# Antibody side-chain swaps against a Roseinatronobacter Hpt domain-containing protein

The target is an Hpt domain-containing protein from Roseinatronobacter, and the sequence shown may be a single domain of it. The binding site is mostly helical and mixes hydrophobic patches with charged residues.

Target sequence: MIAQLYEETRLDELLSLGGAELRDHFLADIQRCQAQLTQSMTFAASDQRQGLEQSRRVLHELRGISLTIGAAPLVKLCAEAEAYCDMGSLQDVIDRHADILTMCAALSDRISAHSAGLS

The binder is an antibody Fv with a heavy and a light chain.

Starting design: VH: QVHLVQSGAEVKEPGSSVTVSCKASGGTLRYLILSWVRQAPGQGLEWMGGILPLLAATTSAQRFQGRVTFTADESTTTVYMDLSSLRSDDTAVYYCARPDSGSGSFSSSPFGNYGISWGQGTLVTVSS VL: EIVMTQSPATLSLSSGERATLSCRASRSLGGNSAWYQQKPGQAPRLLIYDASYRATGFSARFAGSGSGTEFTLTISSLQSEDSAIYYCQQSSLFTRYTFGQGTKVEIK

In silico complex, binder last:
């Protein structure tokens, strides 16, 4: 059974600390990471080494965001993709790209819905 | 890998204030909650509070509310703990700590190779 | 507020013996507990998180278990480097950490 997308209690308590402003920063930063990852993966078709290095940095940042929110499935997926970046295994990173984007979108939808209830 | 380096030991008079700094290197400060924990001589660990640097959002343990302030400077990747109205029972080693996400991994754990990085500790002595 | 109560206060054992440390929470934590190891003059180290997951750098001799209000740390073959104070902790939220009072493990 796949773990829950994130810990609702942790997200509740984090958003109670920072309200709508914290929600907006998380949403913007997740969206930025999604766009940056897509750009670096596209660039990897032209320059695999640099594309993977850029992708690794974005995945590391996204993993940090995910860890704080308590989004364990996304933490794990980012960690695996980072490891594949370090191994130079472009196809394995590509294979996970859509899942990462899907989890980011689902997380963003939940954060948006949650904060609407708070404000 | 994150390294947390704290400011040096301090000797203080009762009623004064102290600032302990905690500088992070090798990782982002912005998204991860940094916690402060103290330990009086021969005693256990006592959580004091923490800060999420992204918005300088803070929480503190009830016994320290009104006396402790946490701040962050993202440009220097440093957080600060200010404790005021010092008493002799505030004599302790003060630690900063935060999650360490590590490097990428193929771990079966929900959070991969999860850990906590701790500063080296700062001894604050309040003379009696 | 959650109170974490550890037992025993001190555990004195011979090298190679099995050490069992207990922690009871005043309210259910689900699986959100942690254990820390602290040696003299050192900062604490995270040992177990989410009741049973071992942190990086600790051998399989350390095992955590439990849920709800009862949690256990087991050291399967006690070695001299395992002499330390062990703290359990509530870890359901990064911003509110309640520690137990500690269990000192020492080698006879």
């Amino acid at each position: 059974m796949i773990a829950q997308l994130y810990e609702e209690t942790r997200l509740d308590e984090l958003l109670s600390l920072g309200g709508a402003e914290l929600r907006d920063h998380f949403l913007a930063d997740i969206q930025r990471c999604q766009a940056q990852l897509t750009q670096s993966m596209t660039f990897a078709a032209s320059d695999q080494r640099q594309g993977l290095e850029q992708s690794r940095r974005v995945l590391h940042e996204l993993r940090g965001i995910s860890l704080t929110i308590g989004a364990a499935p996304l933490v794990k997926l980012c960690a695996e993709a980072e490891a594949y970046c370090d191994m130079g295994s472009l196809q394995d990173v590509i294979d996970r790209h859509a899942d990462i984007l899907t989890m980011c979108a689902a997380l963003s939808d939940r954060i948006s819905a949650h904060s609407a209830g708070l404000s | 890998q994150v390294h947390l380096v704290q400011s040096g030991a301090e000797v203080k008079e009762p009623g004064s204030s102290v600032t302990v700094s905690c500088k992070a290197s090798g990782g982002t400060l912005r998204y991860l909650i940094l916690s402060w924990v103290r330990q009086a001589p021969g005693q256990g660990l006592e959580w004091m509070g923490g800060i999420l640097p992204l918005l300088a959002a803070t929480t503190s343990a009830q016994r320290f509310q009104g006396r402790v302030t946490f701040t962050a400077d993202e440009s220097t990747t440093t957080v600060y703990m200010d404790l005021s109205s010092l008493r002799s029972d505030d004599t302790a080693v003060y630690y900063c700590a935060r999650p360490d996400s590590g490097s990428g991994s193929f771990s079966s754990s929900p959070f991969g190779n999860y850990g906590i990085s701790w500063g080296q500790g700062t001894l604050v002595t309040v003379s009696s | 507020e959650i109170v974490m109560t550890q037992s025993p206060a001190t555990l004195s054992l011979s090298s190679g013996e099995r050490a069992t440390l207990s922690c009871r929470a005043s309210r259910s934590l689900g699986g959100n507990s942690a254990w820390y190891q602290q040696k003299p003059g050192q900062a604490p180290r995270l040992l177990i998180y989410d009741a049973s997951y071992r942190a990086t750098g600790f051998s399989a001799r350390f095992a955590g278990s439990g849920s709800g209000t009862e949690f256990t740390l087991t050291i399967s073959s006690l070695q001299s480097e395992d002499s330390a104070i062990y703290y359990c902790q509530q870890s359901s939220l990064f911003t509110r950490y309640t520690f137990g009072q500690g269990t000192k493990v020492e080698i006879k």

Numbering is sequential along each chain. All structures and outcomes are model-based predictions, and none has been checked by experiment. Each round modifies the best design so far and is compared with it.

## 1. Heavy F106E/light L93I

Heavy F106, in CDR-H3, lies against target E80, A83, Y84 and M87, while light L93, in CDR-L3, contacts target R10 and E13. Swapping both is computed to be strongly unfavorable, and the pair is dropped. No reliable binding pose emerges. Replacing an aromatic ring with a negative charge beside target E80 is a plausible cause, but the two effects cannot be separated.

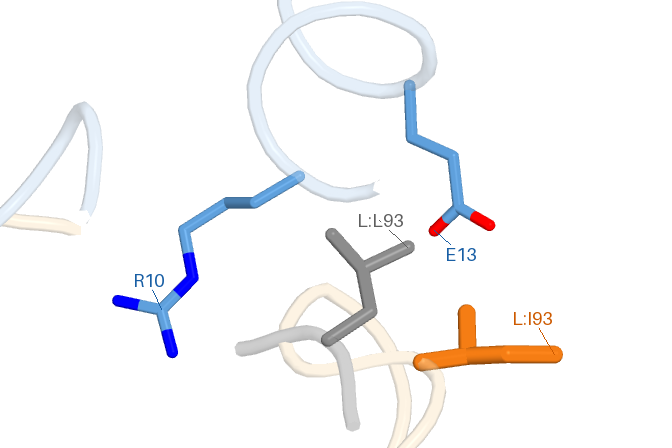
Light L93I, overlaid on the earlier pose near target R10 and E13, with the old side chain gray, the new one orange and target residues blue. Here and below, any dashes link polar atoms that lie close in one sampled model; the text follows the consensus of the predictions, so the two can differ.

## 2. Heavy S107D

Heavy S107, in CDR-H3, only grazes target K76. Aspartate here is predicted to destabilize the complex severely and is not kept. The variant cannot be placed reliably, so the cause is uncertain. Although aspartate could pair with the lysine, repulsion from nearby target E80 may outweigh that attraction.

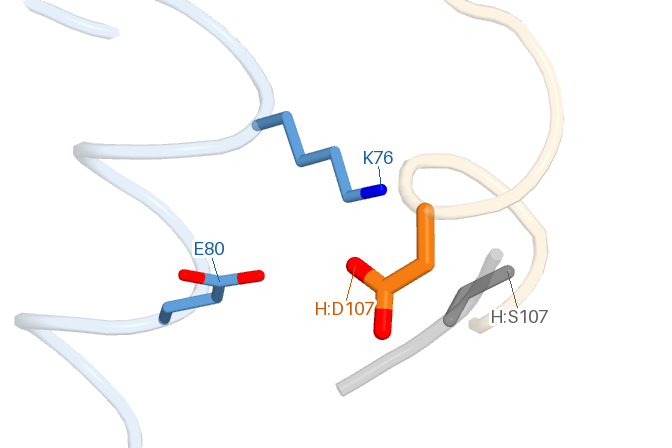
Heavy S107D, overlaid on the earlier pose near target K76 and E80.

## 3. Heavy R30W/light L93S

Heavy R30, in CDR-H1, forms a salt bridge with target D29, and light L93 rests against target R10 and E13. The predicted effect of the pair is neutral, so the starting design stays. Heavy W30 finds no lasting partner, and heavy L54 loses target L22 and F26. However, light S93 and the backbone of light F94 now hydrogen-bond to target E13, which may offset those losses.

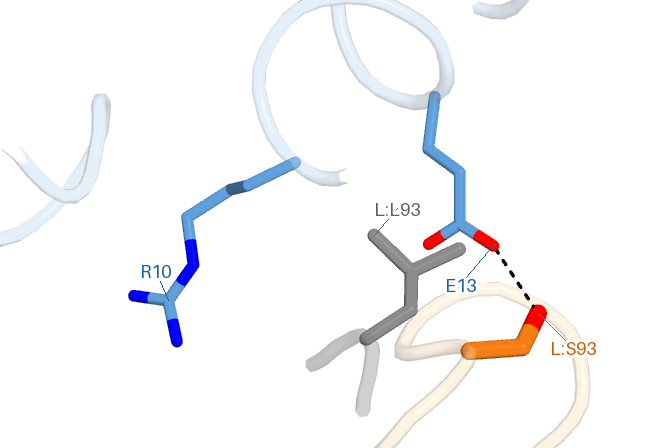
Light L93S with target R10 and E13.

## 4. Heavy L52W/A57W

In CDR-H2, heavy L52 contacts target L22 and heavy A57 contacts target L17. With tryptophan at both positions, the modelled interface deteriorates sharply, and neither swap is retained. No dependable pose is found. Tryptophan suits leucine chemically, but two large rings may not fit where the loop already lies close to the target.

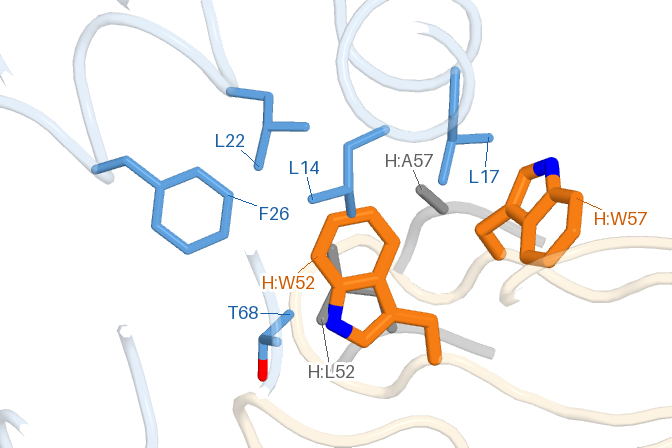
Heavy L52W/A57W with target L14, L17, L22, F26 and T68.

## 5. Heavy L54M/S108F

Heavy L54, in CDR-H2, nestles against target L22, H25 and F26, while heavy S108, in CDR-H3, brushes target K76. The predicted effect is strongly negative, and the pair is discarded. The binding pose becomes uncertain. Phenylalanine may crowd the target, or flexible methionine may fit less well than branched leucine.

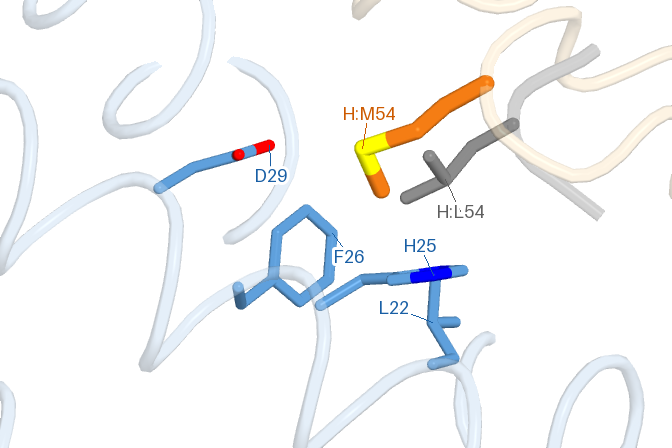
Heavy L54M with target L22, H25, F26 and D29.

## 6. Heavy L55G

Heavy L55, in CDR-H2, contacts target E21, L22 and H25. Removing its side chain is computed to be favorable, and this variant becomes the best design so far. The glycine keeps only a faint contact with target H25, but heavy L52 now reaches target T68 and heavy T59 reaches target L17. Less bulk or greater backbone freedom probably lets the rest of the loop settle against the target.

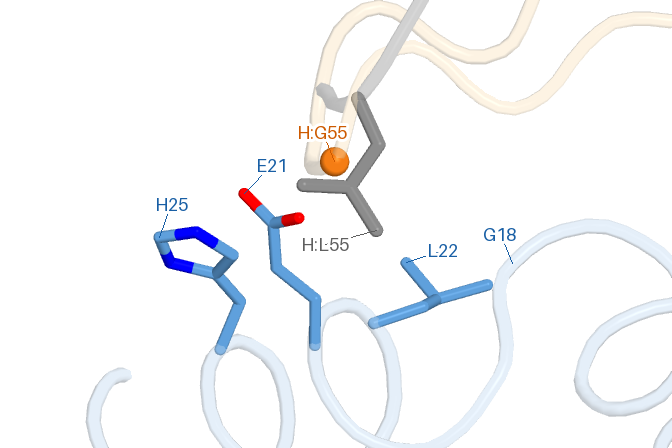
Heavy L55G with target G18, E21, L22 and H25.

## 7. Heavy G102P/F106Y

In CDR-H3, the backbone of heavy G102 hydrogen-bonds to target R63, and heavy F106 covers target E80, A83, Y84 and M87. Together the swaps are predicted to destabilize the complex greatly, and both are set aside.

The proline keeps the backbone bond and adds contact with target L67, but the tyrosine has no stable partner. Hydrogen bonds from heavy S101 to target R63 and from heavy S105 to target A79 disappear, as does the contact of heavy F111 with target L67. The rigid proline, the added hydroxyl or both may disturb the loop's fit.

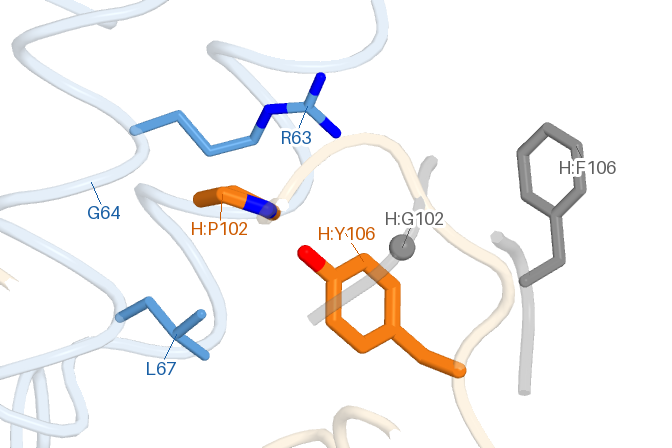
Heavy G102P/F106Y with target R63, G64 and L67, the old binder overlaid on the new pose.

## 8. Light T95V

Light T95, in CDR-L3, hydrogen-bonds to target E13 and contacts target L17. Valine is computed to be about neutral and is not adopted. It matches threonine's shape but lacks the hydroxyl, and retains only marginal contact with target E13. The hydrogen bond therefore seems to contribute little.

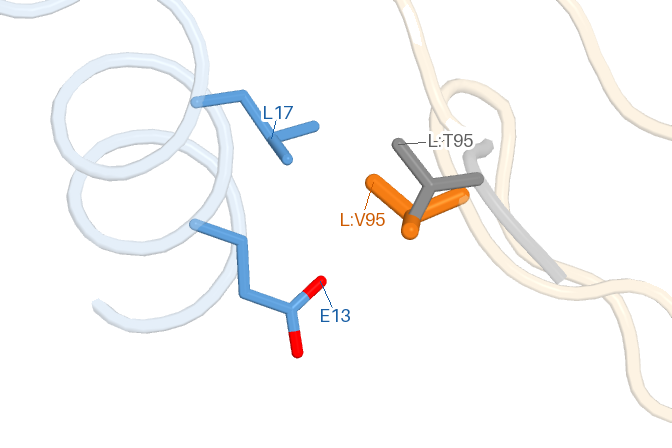
Light T95V with target E13 and L17.

## 9. Heavy G104L

Heavy G104, in CDR-H3, skims target R63, A79, E82 and A83. The modelled interface deteriorates with leucine, so glycine stays. The leucine makes no persistent contact, and the pose shifts. Heavy Y31 gains contact with target G64 but loses a hydrogen bond to target R32, while heavy L32 leaves target G64 and L67. The loop probably needs glycine's small size or flexibility here.

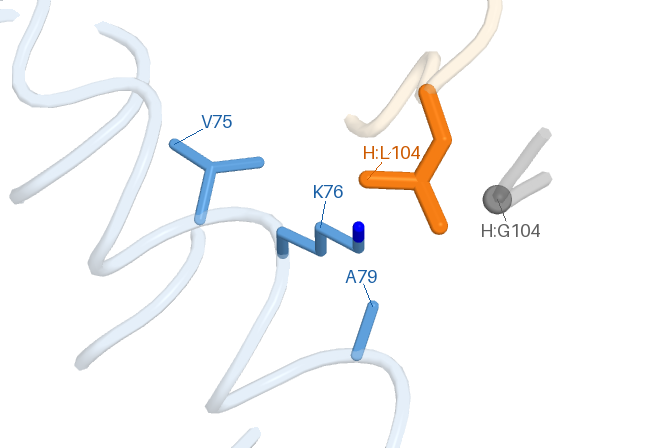
Heavy G104L with target V75, K76 and A79, the old binder overlaid on the new pose.

## 10. Light L93S/F94V

Light L93 now only brushes target T9 and E13, and its CDR-L3 neighbor F94 lies against target L14 and L17. The pair is predicted to stabilize the complex and is carried forward with heavy L55G.

Light S93 touches target E13 only slightly, while light V94 contacts target R10 and E13 and makes a backbone hydrogen bond to E13. Heavy L32 loses target L67. Smaller side chains may let the light-chain backbone approach this helix, although neither swap is tested alone.

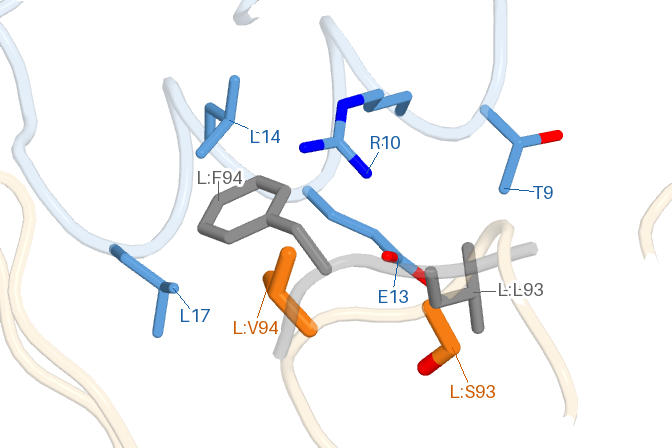
Light L93S/F94V with target T9, R10, E13, L14 and L17.

## 11. Light T95I

Light T95 now contacts only target L17. Isoleucine leaves the modelled interface essentially unchanged and is not taken forward. It keeps that contact and adds one with target E13. As with valine, a β-branched side chain seems tolerated, but extra hydrophobic surface brings no clear benefit.

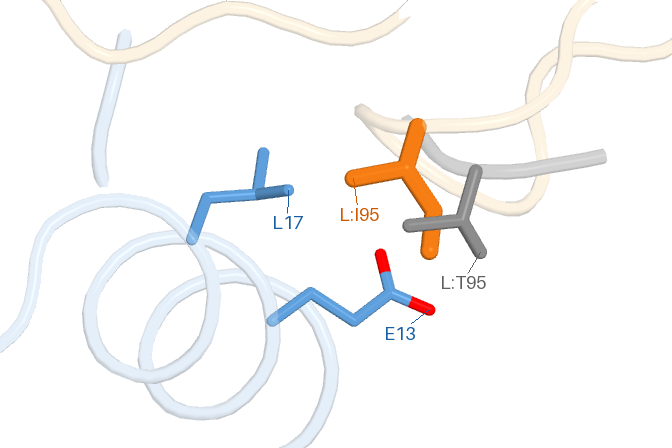
Light T95I with target E13 and L17.

## 12. Heavy R30K/Y114P

Heavy R30 pairs with target D29 while sitting near the like charge of target R32, and heavy Y114, in CDR-H3, contacts target L67. The predicted effect is negligible, and neither swap is kept. Lysine reproduces both charge interactions and proline still meets target L67, although heavy S101 loses a hydrogen bond to target R63. Both replacements appear to fill the original roles.

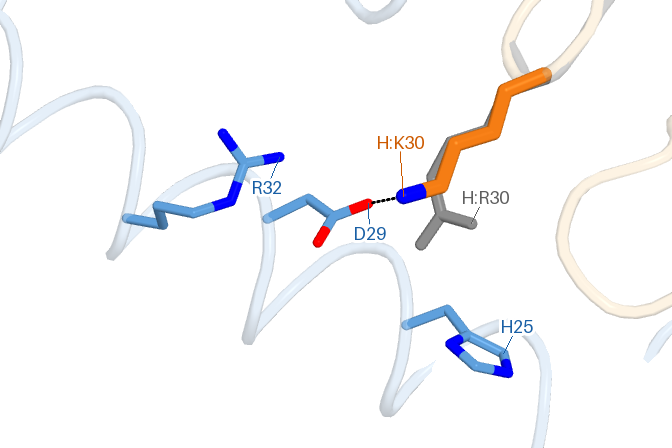
Heavy R30K with target H25, D29 and R32.

## 13. Heavy S101G

Heavy S101, in CDR-H3, hydrogen-bonds to target R63 through its backbone and side chain. Glycine is predicted neither to stabilize nor to destabilize the complex, and serine remains. Only slight contact with target R63 survives, while heavy P99 gains contact with target L67. The bonds may be dispensable because neighboring backbone groups also engage the arginine.

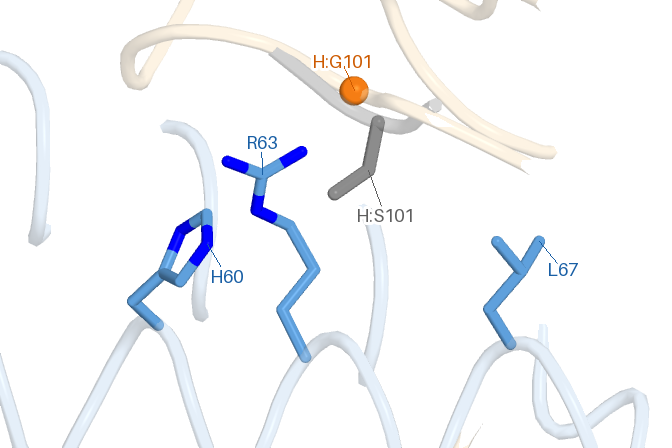
Heavy S101G with target H60, R63 and L67.

## 14. Light T95H

Light T95 rests against target L17. Histidine here is computed to be unfavorable and is dropped. It contacts target E13 instead of L17. Valine also gives up L17 without penalty, so the likelier cause is that a broad, polar ring fits less well than a β-branched side chain.

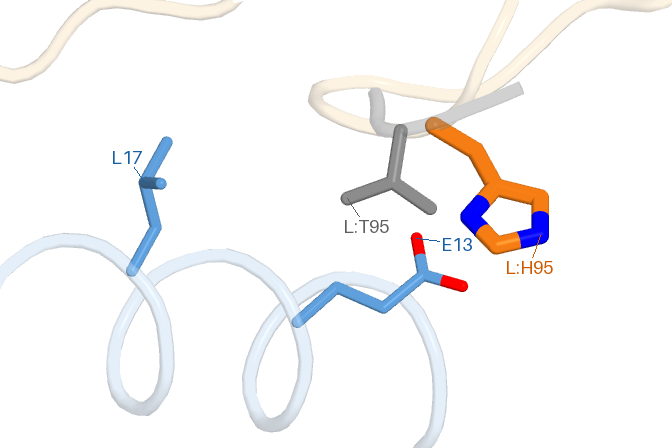
Light T95H with target E13 and L17.

## 15. Heavy F111I

Heavy F111, in CDR-H3, contacts target L67, A72 and V75. The modelled interface improves with isoleucine, and the swap is kept. Heavy I111 holds target A72 and V75 but releases L67. Heavy S109 gains a backbone hydrogen bond to target K76, while heavy S101 loses a bond to target R63. A smaller aliphatic side chain may suit this hydrophobic patch and let the adjacent backbone move closer.

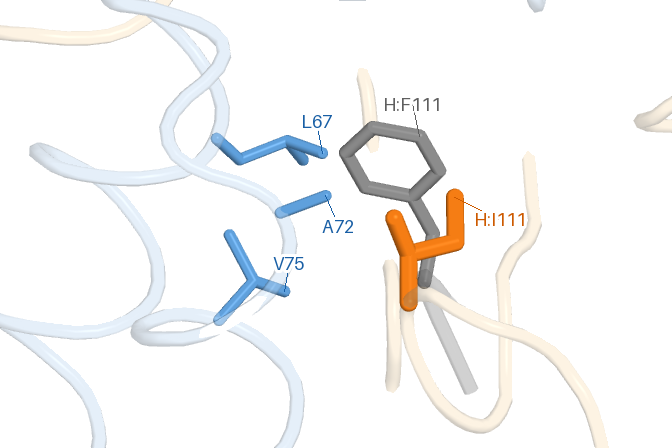
Heavy F111I with target L67, A72 and V75.

## The final design

The best design overall combines heavy L55G/F111I with light L93S/F94V. It is computed to be far more favorable than the start, and its interface is predicted with confidence.

Final design: VH: QVHLVQSGAEVKEPGSSVTVSCKASGGTLRYLILSWVRQAPGQGLEWMGGILPLGAATTSAQRFQGRVTFTADESTTTVYMDLSSLRSDDTAVYYCARPDSGSGSFSSSPIGNYGISWGQGTLVTVSS VL: EIVMTQSPATLSLSSGERATLSCRASRSLGGNSAWYQQKPGQAPRLLIYDASYRATGFSARFAGSGSGTEFTLTISSLQSEDSAIYYCQQSSSVTRYTFGQGTKVEIK

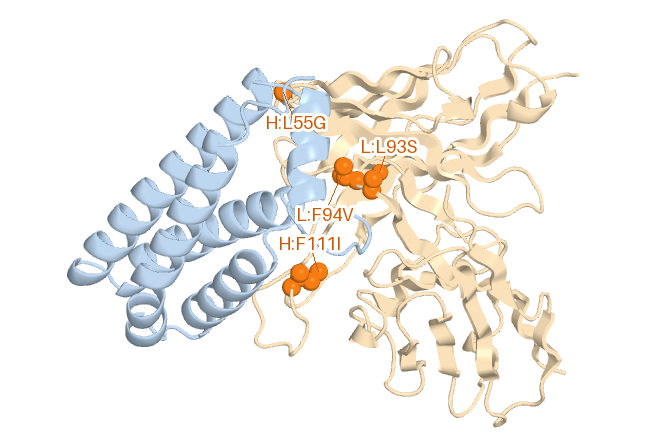
The final complex, with the target pale blue, the binder pale orange and side chains that differ from the start as orange spheres.

## What the target wants from a binder

The predictions favor hydrophobic side chains of moderate size on the target's nonpolar patches. Heavy L52, L54 and A57 cover target L17, L22 and F26, and heavy I111 suits target A72 and V75. Heavy Y31 lies along target E61, G64 and I65, and heavy P99 and Y114 meet target L67. Phenylalanine is the safest choice at heavy 106, against target Y84 and M87, although its replacements are tested only in pairs.

The modelled hydrogen bonds rely largely on the binder's backbone. Heavy G102, S103 and N113 engage target R63, heavy S105 engages A79, heavy S109 engages K76, and light V94 engages E13. Glycine at heavy 55 and 104 and small residues at light 93 and 94 are favored, probably because they let the loops lie close. Either arginine or lysine at heavy 30 can pair with target D29, and light 95 accepts threonine, valine or isoleucine.

The predictions argue against aspartate at heavy 107, leucine at heavy 104 and histidine at light 95. They also advise against paired tryptophans at heavy 52 and 57, and against the pairs containing heavy F106E, F106Y or S108F. Every predicted gain comes from making side chains smaller, so close fit appears to matter more on this surface than added bulk.